# Fitting a minibinder to YceD

How can a small helical protein grip a surface where acidic side chains lie among greasy ones? Charges need partners to repay the water they shed, while hydrocarbon needs close-fitting cover. That was the problem posed by this site on the large ribosomal RNA subunit accumulation protein YceD, from Piscirickettsiaceae.

The target sequence: MSKRLPDLIEPSQAARNGQQYRLAIAQSRFPRLMEMLQDDGAREVDVALDFFEEPETGYPAFTLTLKTPLSLQCQRTLEAYDEPVDETYTAVVVNDEAEAKLVPEQYDTWLLEAPKLNPWQMIEDELLLAIPQVPRKPGEPLVWLDGDAAAEAEENPFAALKDLMKKH

The starting binder, 81 residues long: GEFVFDPEALRKSIRNASPSTREILEEILAVSSTAEEVIEELLRRADEFTKSQLREIGRIFRANFLNGGTVLDLLVRRRAR

Backbone model:
């Protein structure tokens, strides 16, 4: 069991070794997540990441468990509230769809786009995905709103996308 | 228009995605002429994606576009509004 999270993990080796990671990481270490939070990110994310060999296929697999409170803005009251995150995500690492078809149905598949896995990106992506579509303080009644609650961009959304369109 | 970099790599990533993600991305590519139109269509349909599809979309665009790591962030922001 390791209390340090490397920048890159080779999934086959980690699975063969039964590599386990247990650590608490300040939310402020996740810059994309911080853009969504209402506080300073001083609270921690409890991370458990376990690699194993999937018993039927022998393919590398992992289970990621994340526990943390996220300070989000309630859509209804506009006040900050704590959204609890208690997520468990298990996936089998595959190189293409042919391998994915062999994975038992209870698992998600993780398509490996590069030779190694970046656990920092994976954790931050999962935290971002844990943000609900309609952030609401628990126990608040649903209020029927007159008119659409459609989101309006406060800035040109295409300005950020232009960098994606450039060839490099 | 064209994708920012290797179009063959992008097609390979899409072909290797789960069937539901592949189908959606192929629909978007069929109605889009430029990379800007692809991203705009993703954002327009942001509420349609499952968590699993968002994971795959995020990985595909991160791997195949310079600064493609921002695509997931934009989708999460669009959905959270």

Every structure here, and every gain, loss or tie, was a computational estimate rather than a measurement. Each candidate was made by editing the reference, the best binder up to that point, and was then compared with it.

## 1. Positions 47 and 51

D to Y at position 47, with K to L at position 51, likely made the binder far looser. D47 had hydrogen-bonded to target Q133, while K51 had paired with target E87 and rested against L129. Leucine cannot supply that charge, but with no reliable pose for this candidate, neither edit could be singled out.

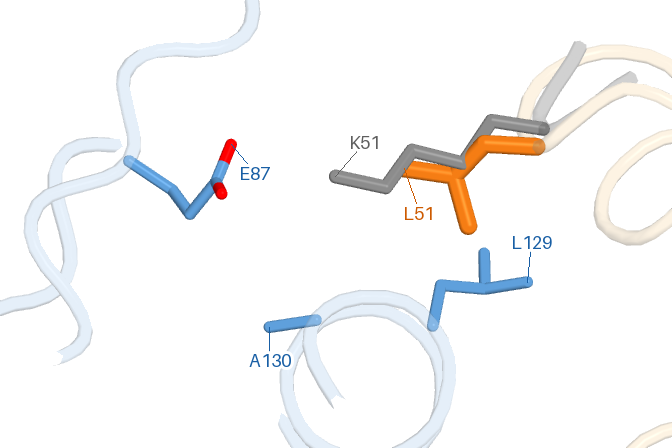
K to L at position 51, overlaid on the earlier pose near target E87, L129 and A130, with the old side chain gray, the new orange and the target blue. These views use one predicted model apiece and draw its polar contacts as dashes; a bond that most other predictions lack is treated as absent in the text.

## 2. Positions 74 and 77

With L to S at position 74 and R to G at position 77, the binder was predicted to hold more loosely. Position 74 had no steady contact either way. R77, however, had offered charge to target E35 and hydrocarbon to M36, and glycine only grazed M36. That loss, or glycine's tendency to loosen helices, may have contributed.

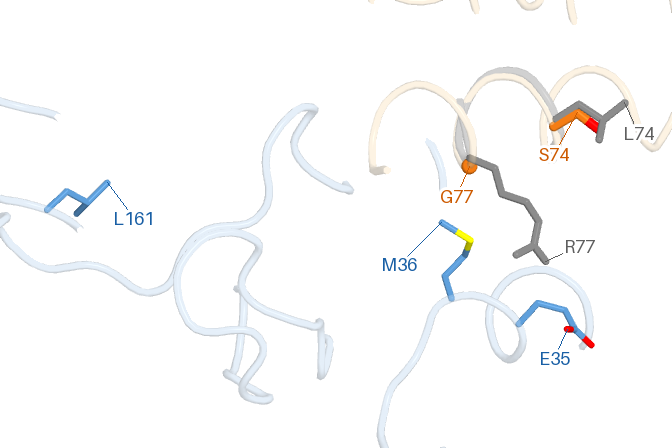
R to G at position 77 and L to S at position 74, with target E35, M36 and L161.

## 3. Position 72

In silico, L to A at position 72 lowered affinity sharply. The leucine, in helix 5, had leaned on target D125. Alanine lost touch, the pose shifted, and the binder's hydrogen bonds to E113 and Q133 disappeared. Despite new contacts elsewhere, leucine's bulk seemed necessary to seat the binder.

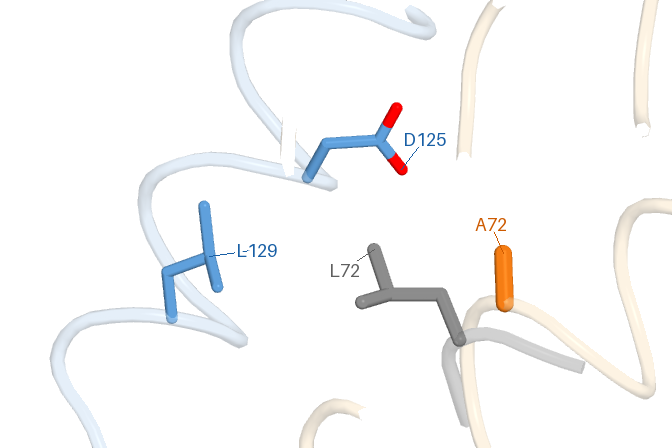
L to A at position 72, with target D125 and L129.

## 4. Position 59

On this prediction, R to E at position 59 made binding much weaker. Arginine had reached from helix 4 to lie against target W110. Glutamate left no trustworthy pose, plausibly because a shorter, negative side chain suited neither the aromatic ring nor its acidic surroundings.

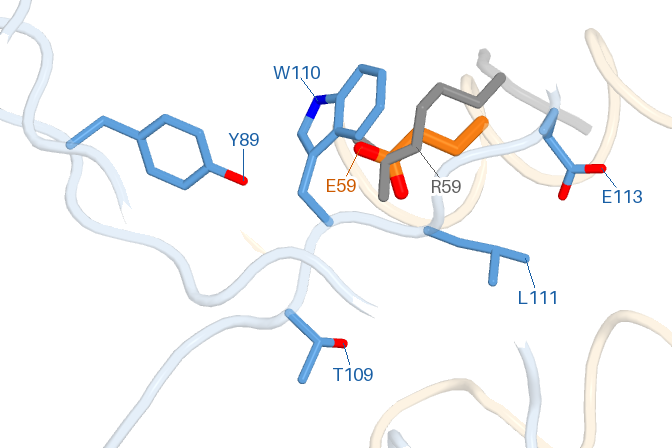
R to E at position 59, with target Y89, T109, W110, L111 and E113.

## 5. Positions 47 and 74

My read on D to Q at position 47, with L to Y at position 74, was a probable loss in affinity. Glutamine can hydrogen-bond, yet it did not keep aspartate's link to target Q133. Tyrosine found no steady partner, and binder R81 lost its backbone bond to Q75. Either edit could have been responsible.

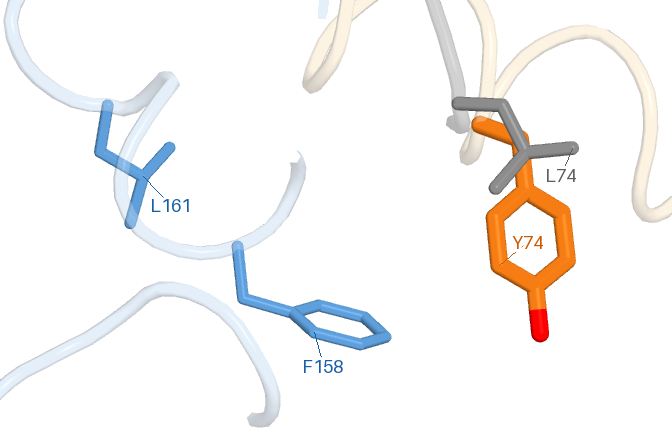
L to Y at position 74, with target F158 and L161.

## 6. Position 79

After R to S at position 79, modelled binding deteriorated. Serine, in helix 5, still lay against target Q133, and contacts even appeared elsewhere, so the contacts did not explain the result. Perhaps arginine's charge mattered near this acidic surface.

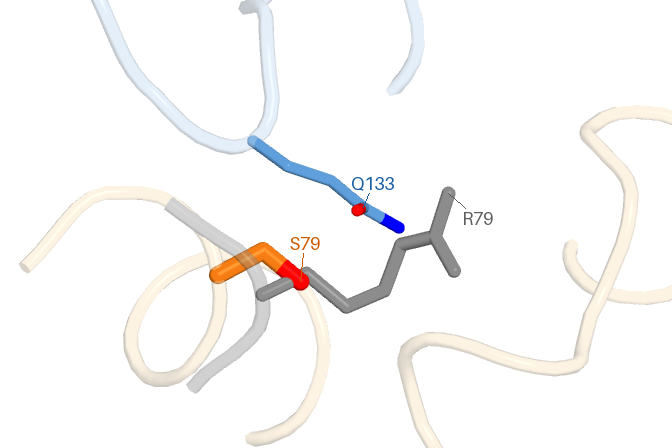
R to S at position 79, with target Q133.

## 7. Positions 51 and 66

K to L at position 51, with L to Q at position 66, likely gave a far looser binder. Loop residue 66 had made no steady contact, whereas K51 had engaged target E87 and L129. Again no dependable pose emerged. Sharing this edit with candidate 1 made the lost lysine a suspect, although it was never tested alone.

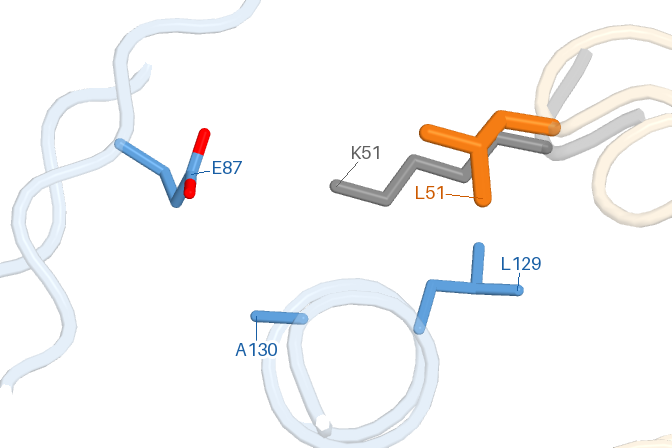
K to L at position 51, with target E87, L129 and A130.

## 8. Position 7

With P to L at position 7, the binder was predicted to hold more tightly, and it became the reference. Neither residue steadily touched the target, and hydrogen bonds to target E113 and Q75 were actually lost. Contacts offered no explanation, though replacing proline may have steadied helix 1.

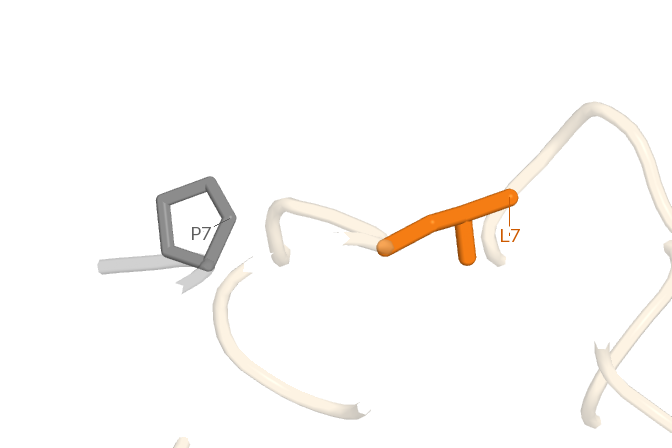
P to L at position 7, with the old binder overlaid on the new pose and no target residue close enough to draw.

## 9. Positions 58 and 62

In silico, G to S at position 58 and R to D at position 62 cut affinity steeply. R62 had formed a salt bridge with target D125, despite sitting near positive R32. Aspartate hydrogen-bonded to Q121 but put negative charge beside D125, which the new serine also brushed. Trading attraction for repulsion probably hurt, and several more distant contacts went too.

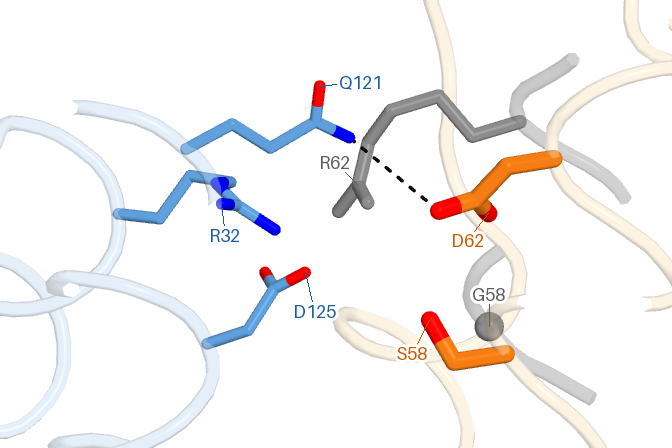
R to D at position 62 and G to S at position 58, with target R32, Q121 and D125.

## 10. Positions 4 and 52

On this prediction, V to D at position 4 and S to K at position 52 made binding stronger, and both were carried forward. Position 4 stayed clear of the target. Serine had skimmed target D108, and lysine skimmed both D108 and T109. A positive charge near that aspartate could have helped, but the edits were not separated.

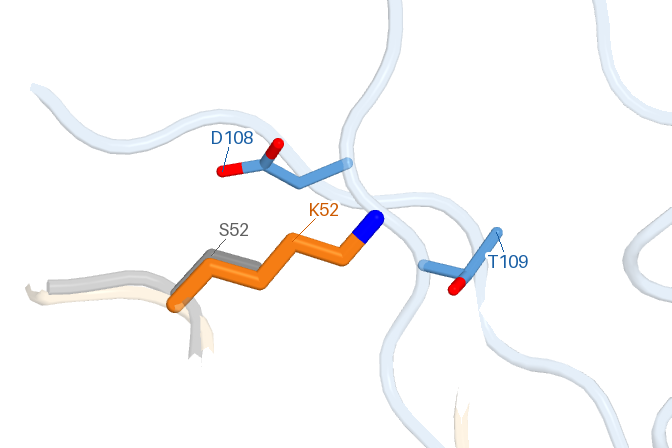
S to K at position 52, with target D108 and T109.

## 11. Positions 63 and 67

I read A to P at position 63, with N to D at position 67, as a probable drop in affinity. Alanine had nestled against target E113, and proline gave up that contact, perhaps by distorting helix 4. Loop position 67 had no steady partner before or after, although its added negative charge might also have counted.

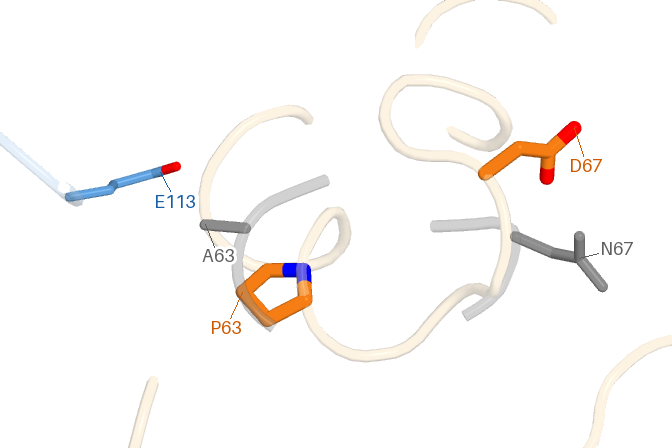
A to P at position 63 and N to D at position 67, with target E113.

## 12. Positions 59 and 81

After R to K at position 59 and R to Q at position 81, computed binding improved, giving a new reference. Lysine kept the positive charge and the contact with target W110, and added a hydrogen bond to the L111 backbone. Glutamine, like arginine, only grazed Q75 and V134. The new bond was a plausible contributor, though the credit belonged to the pair.

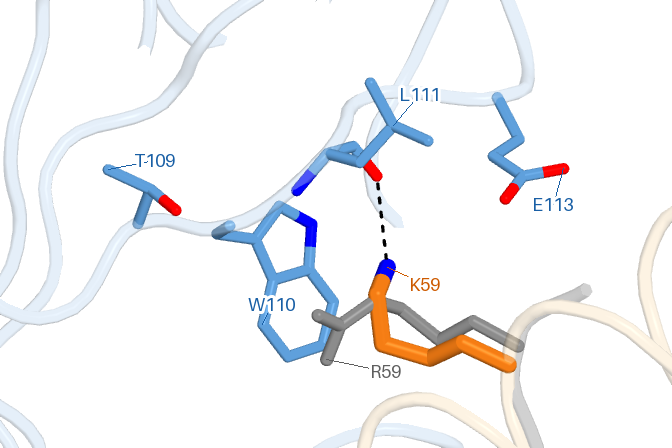
R to K at position 59, with target T109, W110, L111 and E113.

## 13. Positions 16 and 58

N to R at position 16, with G to S at position 58, likely loosened binding greatly. From its loop, asparagine had fitted against target D96 and L111 and hydrogen-bonded to the E97 backbone. Arginine kept only L111, suggesting that fit mattered more here than complementary charge. Serine again brushed D125 and may have shared the blame.

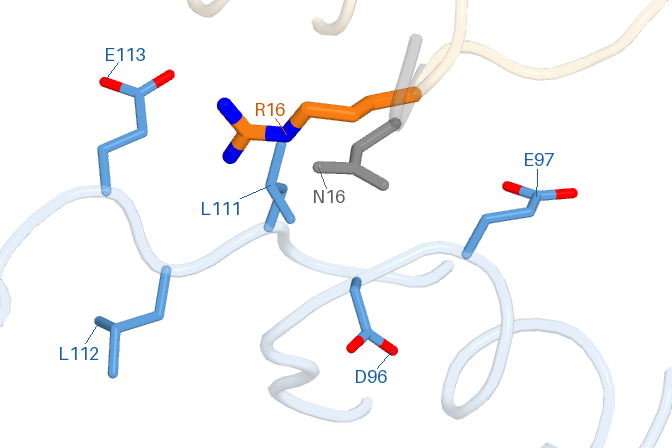
N to R at position 16, with target D96, E97, L111, L112 and E113.

## 14. Positions 58 and 59

With G to S at position 58 and K to R at position 59, the predicted grip was looser. Arginine stayed on target W110, but its hydrogen bond went to the backbone of T109 instead of L111. Serine once more edged up to D125, hinting at limited room there, though this edit was never isolated.

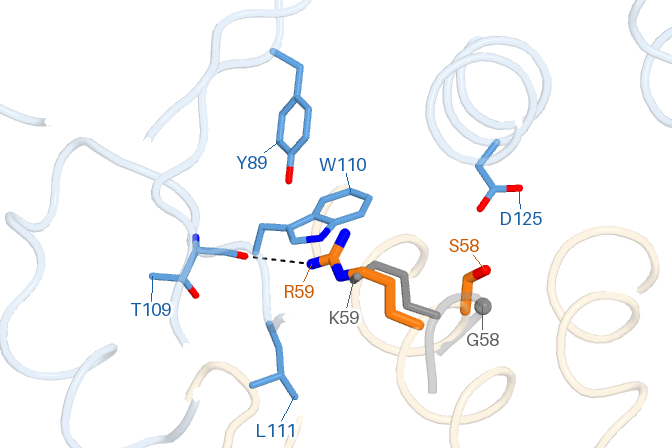
K to R at position 59 and G to S at position 58, with target Y89, T109, W110, L111 and D125.

## 15. Positions 22 and 72

In silico, R to H at position 22 and L to T at position 72 lowered affinity severely. Histidine, shorter and mostly neutral, lost helix 2's salt bridge to target E97. Threonine left D125 and scarcely reached R32, while binder N16 let go of D96 and E97. As in candidate 3, shrinking residue 72 seemed costly, though the lost bridge could also have mattered.

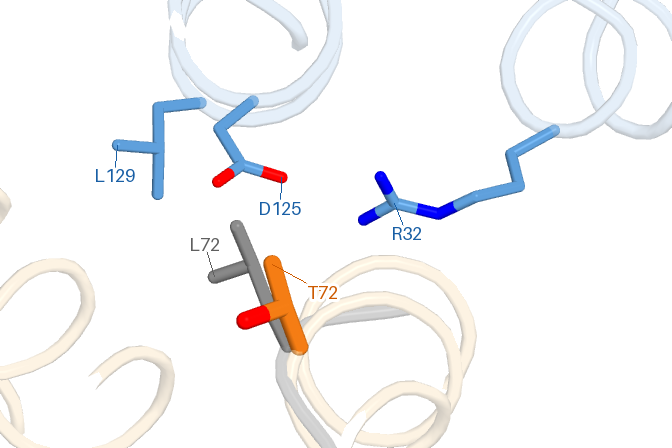
L to T at position 72, with target R32, D125 and L129.

## 16. Positions 59 and 62

On this prediction, K to R at position 59 and R to E at position 62 made binding weaker. This time arginine preserved both of lysine's contacts, with target W110 and the L111 backbone. Glutamate hydrogen-bonded to Q121 but gave up the bridge to D125, the likelier source of the loss.

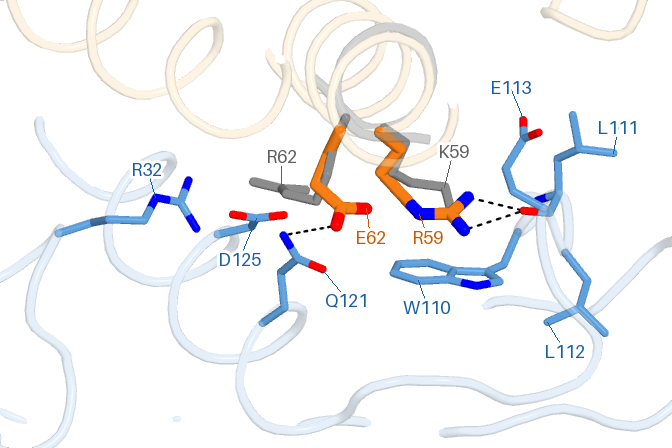
K to R at position 59 and R to E at position 62, with target R32, W110, L111, L112, E113, Q121 and D125.

## What this target wants

The best design was candidate 12, predicted to bind far better than the start. It carried D4, L7, K52, K59 and Q81, and in its final model K52 formed a salt bridge with target D108.

Its sequence: GEFDFDLEALRKSIRNASPSTREILEEILAVSSTAEEVIEELLRRADEFTKKQLREIGKIFRANFLNGGTVLDLLVRRRAQ

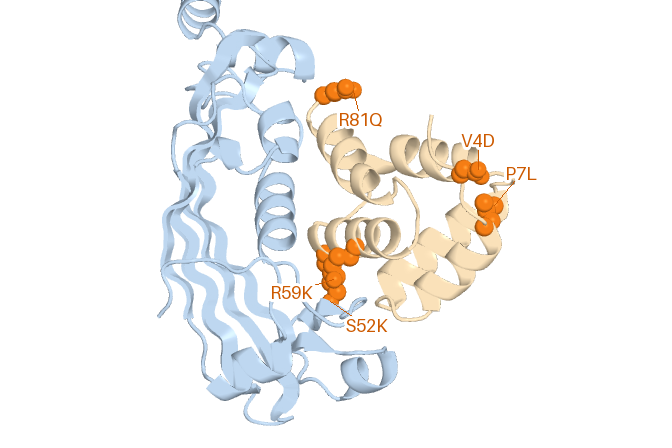
The final complex, with the target pale blue, the binder pale orange and side chains that differ from the start as orange spheres.

The predictions favored long, positive side chains along binder helix 4: K51, K52, R55 and R62 faced target E87, D108, E126 and D125, respectively, while K59 lay on W110. They also favored hydrophobic bulk at binder L72, with L54 and V76 covering the target's L129, L128 and I131. Around this core, binder N16 and D47 supplied compact hydrogen-bonding groups, R22 and D73 paired with target E97 and R32, and R77 and R79 lay along M36 and Q133. Of these, positions 54, 55, 73 and 76 went untested.

Single edits argued against glutamate at binder position 59, alanine at 72 and serine at 79. Paired edits warned, less conclusively, against uncharged replacements at 22, 51 and 77, acids at 62, serine at 58, proline at 63, and longer side chains at 16 and 47.